The target was the ribosome maturation factor RimM from Gammaproteobacteria: MTQNSQETVIGRITSVFGVKGWLKVFSYTDPKDGILNYRDWTLLLDGKRIPIRLEEGRRQGQGIVVRLKGIDDREVARTYCGAEIRVPTEQLPELPEGEFYWHQLEGLDVFTVEGECLGKVHHLLETGSNDVLVVHATAGSIDQRERLIPYLPDQVVQQVDLKGSRMVVDWDPEF

The starting design was a 73-residue minibinder: GSERMMRDMERRRMEREGYMVQIQALQEQIRALRRRMAEEGDGEDAEDYAEELMRLRAARMMLQRALMRVILQ

In silico complex, binder last:
């Protein structure tokens, strides 16, 4: 049966570092070295899932370098480059009330405050000022338009109901 | 340099907030108008309420367009 819990990508292995099996990672956590607080990783590489344990890690310049259990050689380490680093989503810290991770927002049904269905959140765009919801129409939506809706809590986004899988926005759909 | 970039970012933030304040004011007016329309139904003023609603929504859409231009720069 499909699990309710999901995995969240917290980084990616980018390259080897040195000759003793260390690896450079690109961290998606904030702060960046927060990725090192997760010791049991699942690597996703070429469609294969590889459970692995972080043994050591540190900042190195502006980046992060890690040593993984059982990887002591550069050529072996090289085979892991490109892997996504994943952890179960429930291990992520809870966010303050009213804040959500992008993965939590993806797939929510979007309604206006007047009850008009605009579709589902397909993904988010990062901009220089604010995240933007990209909402794709569904069979139940009022039309087939794609909409870009700014993610501005309390101003535009009025409600996020993760249990009900819905979001309510105060936004004129004709724009 | 760095000082110019910080001033530009602050200007864009202030523009965004300015548009949002105006959008929120229009949203409050639209909500109040819709409550009045629901309470009065098809009374003598129904056409006047509908015309005002169209005007308020058009103003809001113009501000939404301006807001998105700033956000998507």
């Amino acid at each position: 049966m499909t699990q309710n819990s999901q995995e969240t990508v917290i980084g990616r292995i980018t390259s080897v570092f040195g000759v003793k099996g260390w690896l450079k990672v690109f961290s998606y956590t904030d702060p960046k070295d927060g990725i090192l607080n997760y010791r049991d990783w699942t690597l996703l590489l070429d469609g294969k899932r590889i459970p692995i344990r972080l043994e050591e890690g540190r900042r190195q310049g502006q980046g992060i370098v890690v040593r993984l259990k059982g990887i002591d050689d550069r050529e072996v380490a090289r085979t892991y480059c490109g892997a996504e680093i994943r952890v179960p989503t429930e291990q992520l810290p809870e966010l303050p009330e009213g804040e959500f991770y992008w993965h939590q927002l993806e797939g929510l049904d979007v309604f206006t405050v007047e009850g008009e269905c605009l579709g589902k959140v397909h993904h988010l765009l990062e901009t220089g000022s604010n995240d933007v919801l990209v909402v794709h129409a569904t069979a139940g939506s009022i039309d087939q338009r794609e909409r870009l809706i700014p993610y501005l809590p309390d101003q535009v986004v009025q409600q996020v109901d993760l249990k009900g899988s819905r979001m309510v926005v105060d936004w004129d759909p004709e724009f | 340099g760095s000082e110019r970039m910080m001033r530009d970012m602050e200007r864009r933030r202030m523009e965004r907030e300015g548009y949002m304040v105006q959008i929120q004011a229009l949203q409050e007016q639209i909500r109040a108008l819709r409550r009045r329309m629901a309470e009065e139904g098809d009374g003598e003023d129904a056409e006047d309420y509908a015309e005002e609603l169209m005007r308020l929504r058009a103003a809001r859409m113009m501000l939404q367009r301006a807001l998105m231009r700033v956000i998507l720069q």

The site on RimM combined a hydrophobic patch (V132, L148, P150, W171 and F175) with acidic loop residues (E114, D170, D172 and E174). The binder's second helix covered the patch with Q64, R65, L67, M68 and I71, and paired R57 and R60 with the aspartates. Its first helix set M20 and Q24 near the target's Q155, Q27 and R31 against D170, and R34 against E114.

All structures and rankings here were predictions, and none was checked by experiment. Each mutant was built on the best design so far, called the template, and compared with it.

The first mutant, D48→E with M61→I, ranked higher than the starting design. Position 48 on the second helix had no lasting contact with RimM before or after. Further along that helix, methionine had rested against the target's D172 and E174, whereas isoleucine met D172 and F175. A branched hydrocarbon may have suited the aromatic ring, although neither substitution was tested alone. Both entered the template.

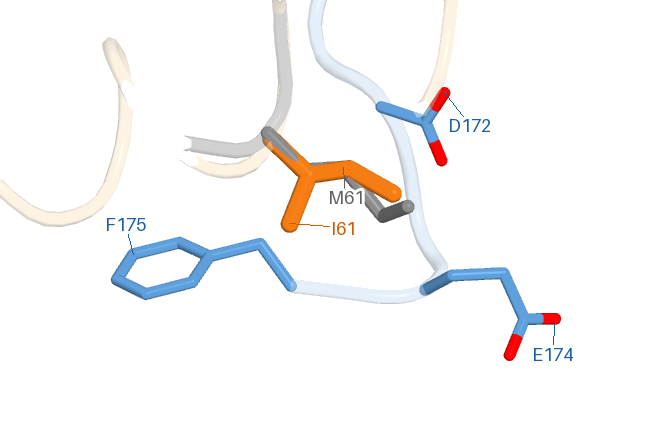
M61→I is shown near the target's D172, E174 and F175, with the old side chain in gray, the new one in orange and target residues in blue. These views use one predicted model apiece and draw its polar contacts as dashes; a bond that most other predictions lack is treated as absent in the text.

Combining Q27→E, Q64→M and I71→M gave a mutant that ranked far lower. It could not be placed reliably on RimM. In the template, Q27 and Q64 had hydrogen-bonded to the target backbone at D170 and D172 respectively, and I71 had leaned on P150. Neither glutamate nor methionine can donate such a bond from its side chain, and glutamate also brought negative charge near an aspartate, so several causes were plausible.

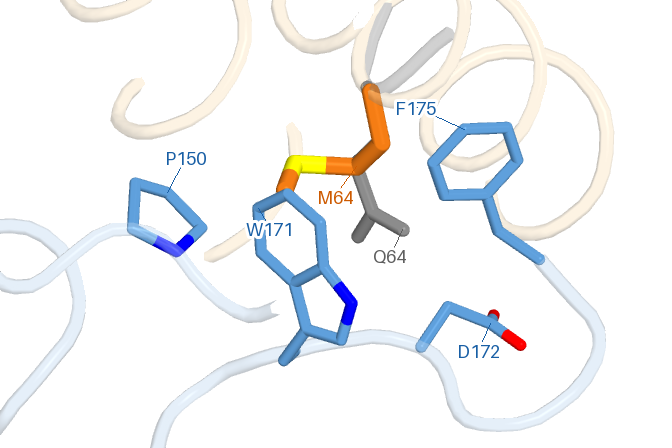
Q64→M is overlaid on the template's pose beside the target's P150, W171, D172 and F175.

With Q27→Y and R31→F on the first helix, the design ranked lower. Tyrosine lay against the target's V113 and D170 but lacked glutamine's backbone hydrogen bond. Phenylalanine gave up arginine's salt bridge to D170 and found no stable partner. Aromatic bulk appeared to be a poor exchange for polar bonds around this aspartate.

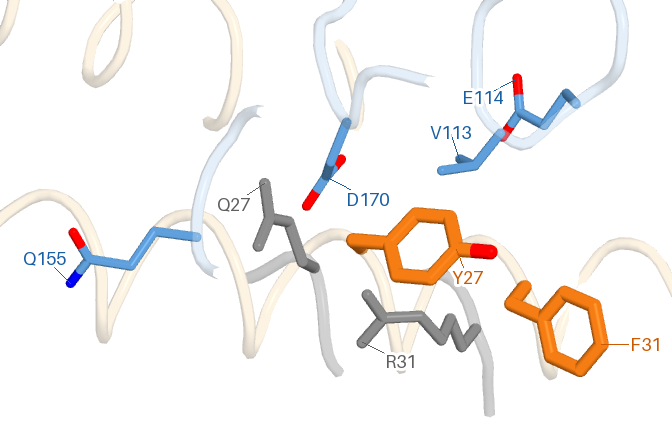
Q27→Y and R31→F are shown with the target's V113, E114, Q155 and D170.

The single substitution R16→E ranked higher. In the template, this first-helix arginine had touched the target's N130 and hydrogen-bonded to it, while glutamate formed hydrogen bonds to both S129 and N130. The shorter side chain, whose carboxylate can accept bonds from neighbouring donors, probably fitted this uncharged polar loop better. E16 was carried forward.

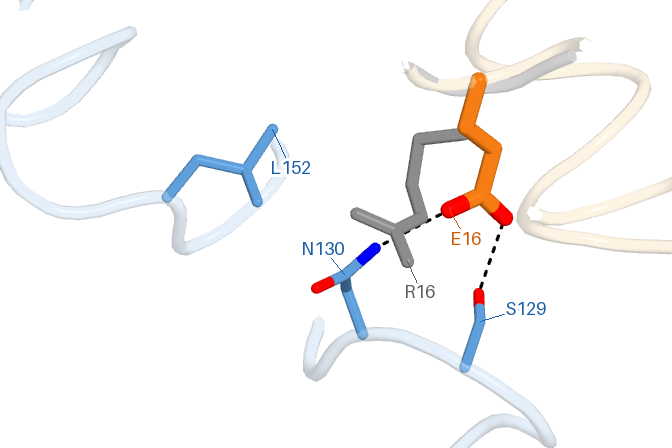
R16→E is shown with the target's S129, N130 and L152.

Next came E16→M, R31→M and I61→M, which together ranked far lower. No dependable model of the complex emerged. Methionine could reproduce neither E16's hydrogen bonds to the target's S129 and N130 nor R31's salt bridge to D170. Since the starting design had accommodated M61, those polar losses were the likelier cause.

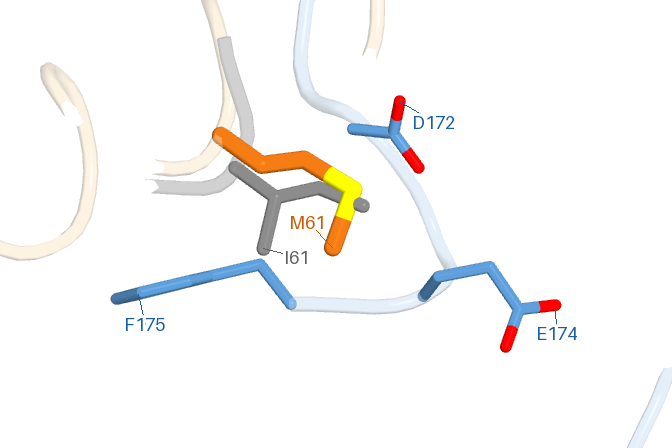
I61→M is shown near the target's D172, E174 and F175.

On its own, Q24→D ranked lower. Glutamine on the first helix had rested against the target's Q155, and aspartate hydrogen-bonded to that residue instead. Meanwhile, on the other helix, the binder's Q64 lost its bond to the backbone of D172. The shorter, charged side chain may have shifted how the binder sat, gaining a local bond at the cost of a more useful one.

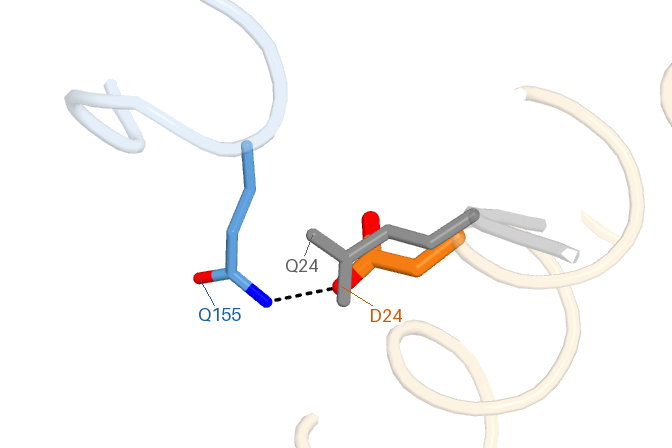
Q24→D is shown beside the target's Q155.

The mutant carrying R34→N and M68→Y ranked far lower, and its position on RimM was uncertain. R34 had formed a salt bridge with the target's E114, which a short, neutral asparagine could not replace. M68 had nestled among the target's V132, L148, P150, W171 and F175, where a rigid ring with a hydroxyl might fit less easily than flexible methionine. Either substitution could have been responsible.

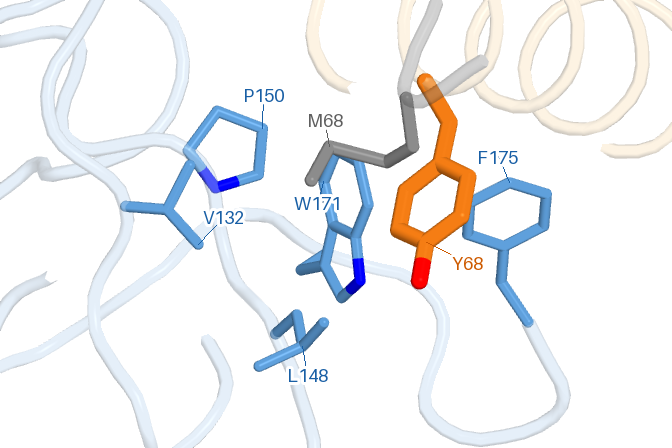
M68→Y is shown among the target's V132, L148, P150, W171 and F175.

R31→N, made alone, ranked lower. The salt bridge to the target's D170 disappeared, and asparagine made no persistent contact in its place. This isolated the value of R31 and agreed with the earlier phenylalanine and methionine mutants. Polarity alone seemed insufficient here, with arginine's reach and charge the probable advantage.

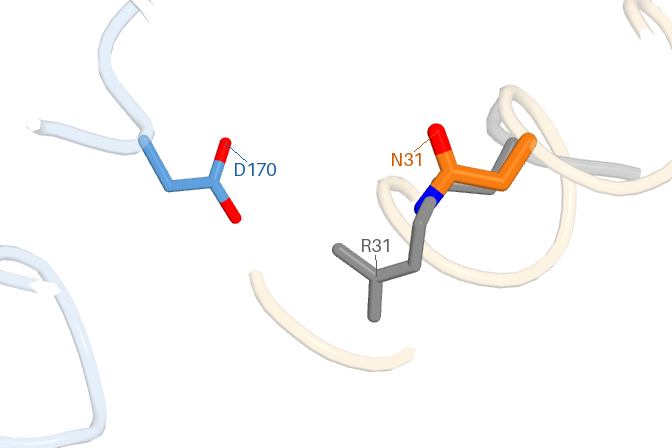
R31→N is shown with the target's D170.

When M6→F, R34→M and R60→M were introduced together, the design ranked far lower. The prediction settled on no clear arrangement. M6 had made no regular contact with RimM, whereas R34 had paired with the target's E114, and R60 with D170 and D172. Removing both positive charges from an acidic interface was a plausible cause, but the share of each substitution could not be separated.

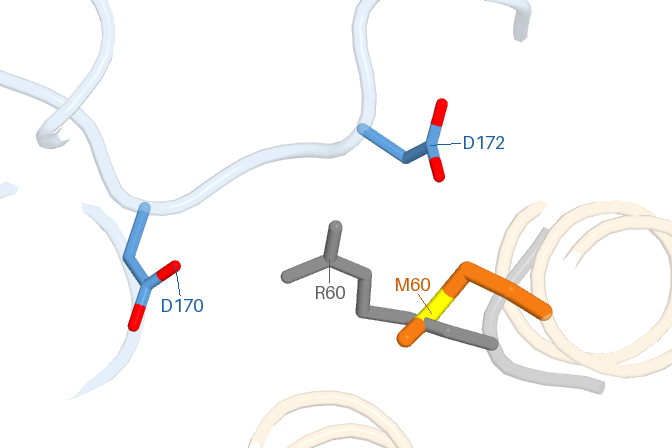
R60→M is shown near the target's D170 and D172.

The pair M68→V and I71→R, near the end of the second helix, ranked far lower and yielded no trustworthy pose. Both original residues had touched the target's P150, with M68 extending across the hydrophobic patch. Valine was probably too short to fill that space, and arginine put a charge beside a nonpolar surface.

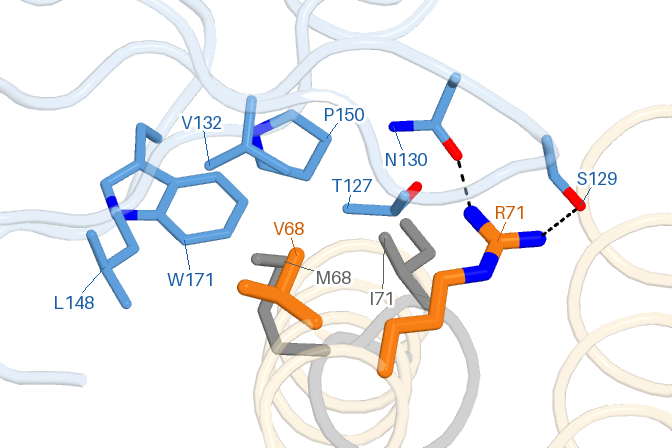
M68→V and I71→R are shown with the target's T127, S129, N130, V132, L148, P150 and W171.

A mutant with R34→K, R60→E and I71→V ranked far lower. Its placement was unreliable, leaving only the template's contacts to reason from. Lysine kept the charge facing the target's E114 but changed its geometry, and valine offered less surface to P150. Glutamate at 60 was the sharpest chemical change and may have been repelled by the target's D170 and D172.

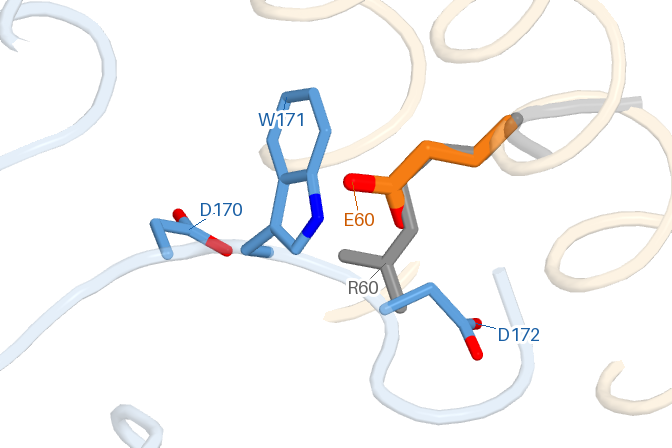
R60→E is overlaid on the template's pose beside the target's D170, W171 and D172.

M20→N together with R57→V ranked far lower, without a well-defined complex. On the first helix, M20 had lain across the target's L152, Q155 and V156, a largely nonpolar surface that asparagine would cover poorly. On the second, valine could not maintain R57's salt bridge to D172. Which loss mattered more remained open.

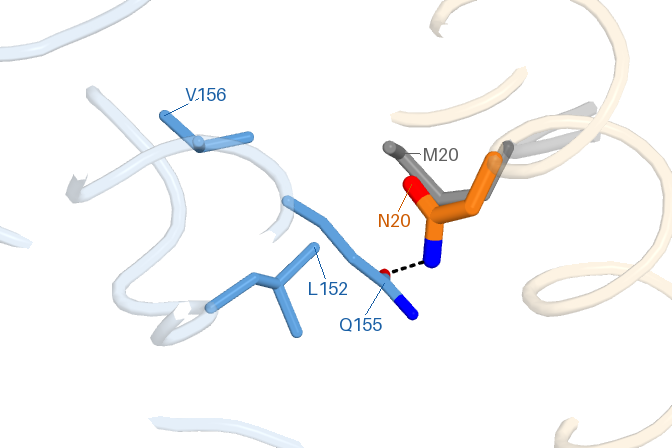
M20→N is shown with the target's L152, Q155 and V156.

After R60→Y and Q64→M, the design ranked far lower and could not be positioned with confidence. Tyrosine removed the charge that had faced the target's D170 and D172 and added a bulky ring. Q64 had fitted against W171 and F175 while bonding to the backbone of D172, and methionine could offer only the nonpolar part of that role. Q64→M had now appeared in two poorly ranked mutants, each time with other substitutions.

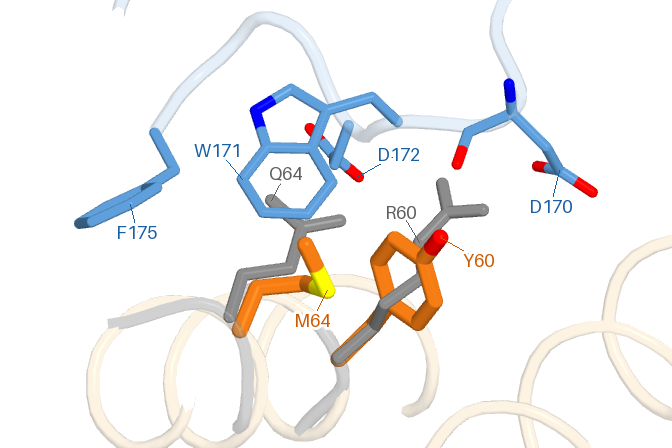
Q64→M and R60→Y are overlaid on the template's pose with the target's D170, W171, D172 and F175.

The substitutions Q64→V, M68→G and I71→F produced a mutant that ranked far lower. No convincing pose was found. All three sat on the helix face that met the hydrophobic patch: valine lacked the amide that had bonded to the target's D172, glycine left no side chain to fill the patch, and phenylalanine added bulk near P150. Glycine and valine might also have weakened the helix itself.

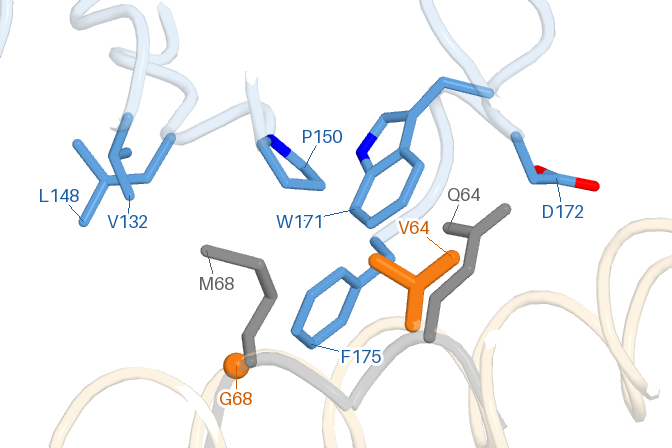
M68→G and Q64→V are overlaid on the template's pose with the target's V132, L148, P150, W171, D172 and F175.

With E28→R, R60→M and A66→L, the mutant ranked far higher. Neither position 28 on the first helix nor 66 on the second held a contact with RimM before or after. M60 gave up the salt bridges to the target's D170 and D172 and only grazed D172, while the binder's I61 shifted from F175 to E174.

These contacts did not explain the gain. R28 may have improved the overall charge match to the acidic site, and L66 may have steadied the helices, but neither was isolated. The result did show that R60 was dispensable in this setting, which cast more suspicion on R34→M in the earlier mutant containing R60→M. All three substitutions joined the template.

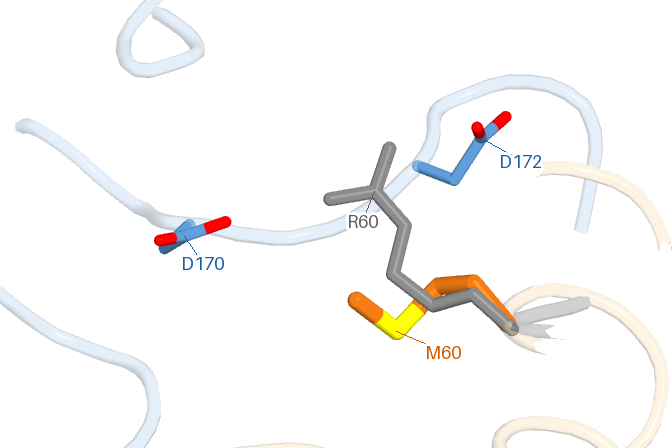
R60→M is shown beside the target's D170 and D172.

The combination of E16→M, Q27→N and Q64→M ranked far lower, and the binder adopted a different pose. M16 touched the target's T127 in place of the hydrogen bonds to S129 and N130. N27 lay against W171, where Q27 had bonded to the backbone of Q155 and D170. M64 met L148 and W171 without the bond to D172. The lost hydrogen bonds had probably helped to fix the binder's orientation.

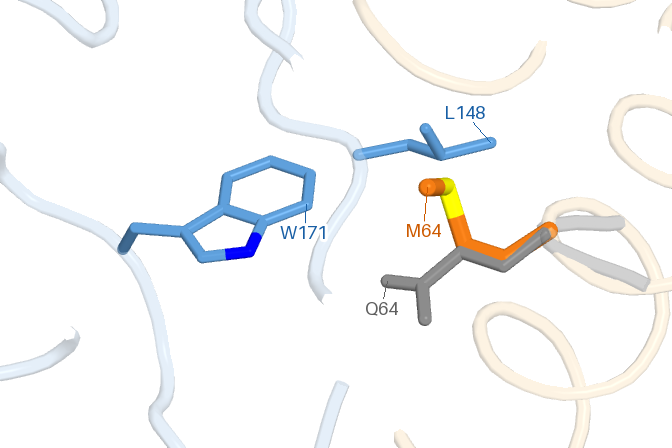
Q64→M is shown near the target's L148 and W171, with the template overlaid on the mutant's pose.

The best design overall carried R16→E, E28→R, D48→E, R60→M, M61→I and A66→L. It ranked far higher than the start, had a confidently predicted interface, and read: GSERMMRDMERRRMEEEGYMVQIQALQRQIRALRRRMAEEGDGEDAEEYAEELMRLRAAMIMLQRLLMRVILQ

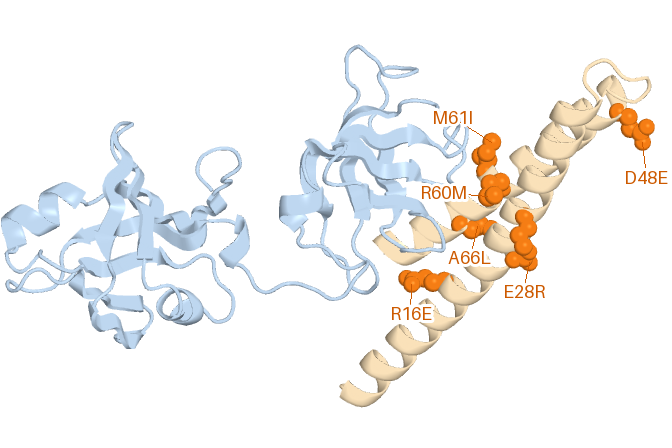
The final complex is shown with RimM in pale blue, the binder in pale orange and the side chains that differ from the start as orange spheres.

The predictions favored a binder with a nonpolar centre held in place by polar bonds. M68 filled RimM's hydrophobic patch, flanked by L67 and I71, while M20 covered the target's L152 and V156. Glutamines at 27 and 64 bonded to the target backbone, and arginines at 31, 34 and 57 met the target's D170, E114 and D172. Single substitutions directly supported glutamate at 16, glutamine at 24 and arginine at 31; the other preferences rested on combined changes. Position 60 could hold methionine, at least alongside R28 and L66. The rankings argued against acidic residues at 24, 27 or 60, against much smaller or aromatic residues at 68, and against trading the polar groups at 16, 27, 31, 34 or 64 for hydrophobic ones.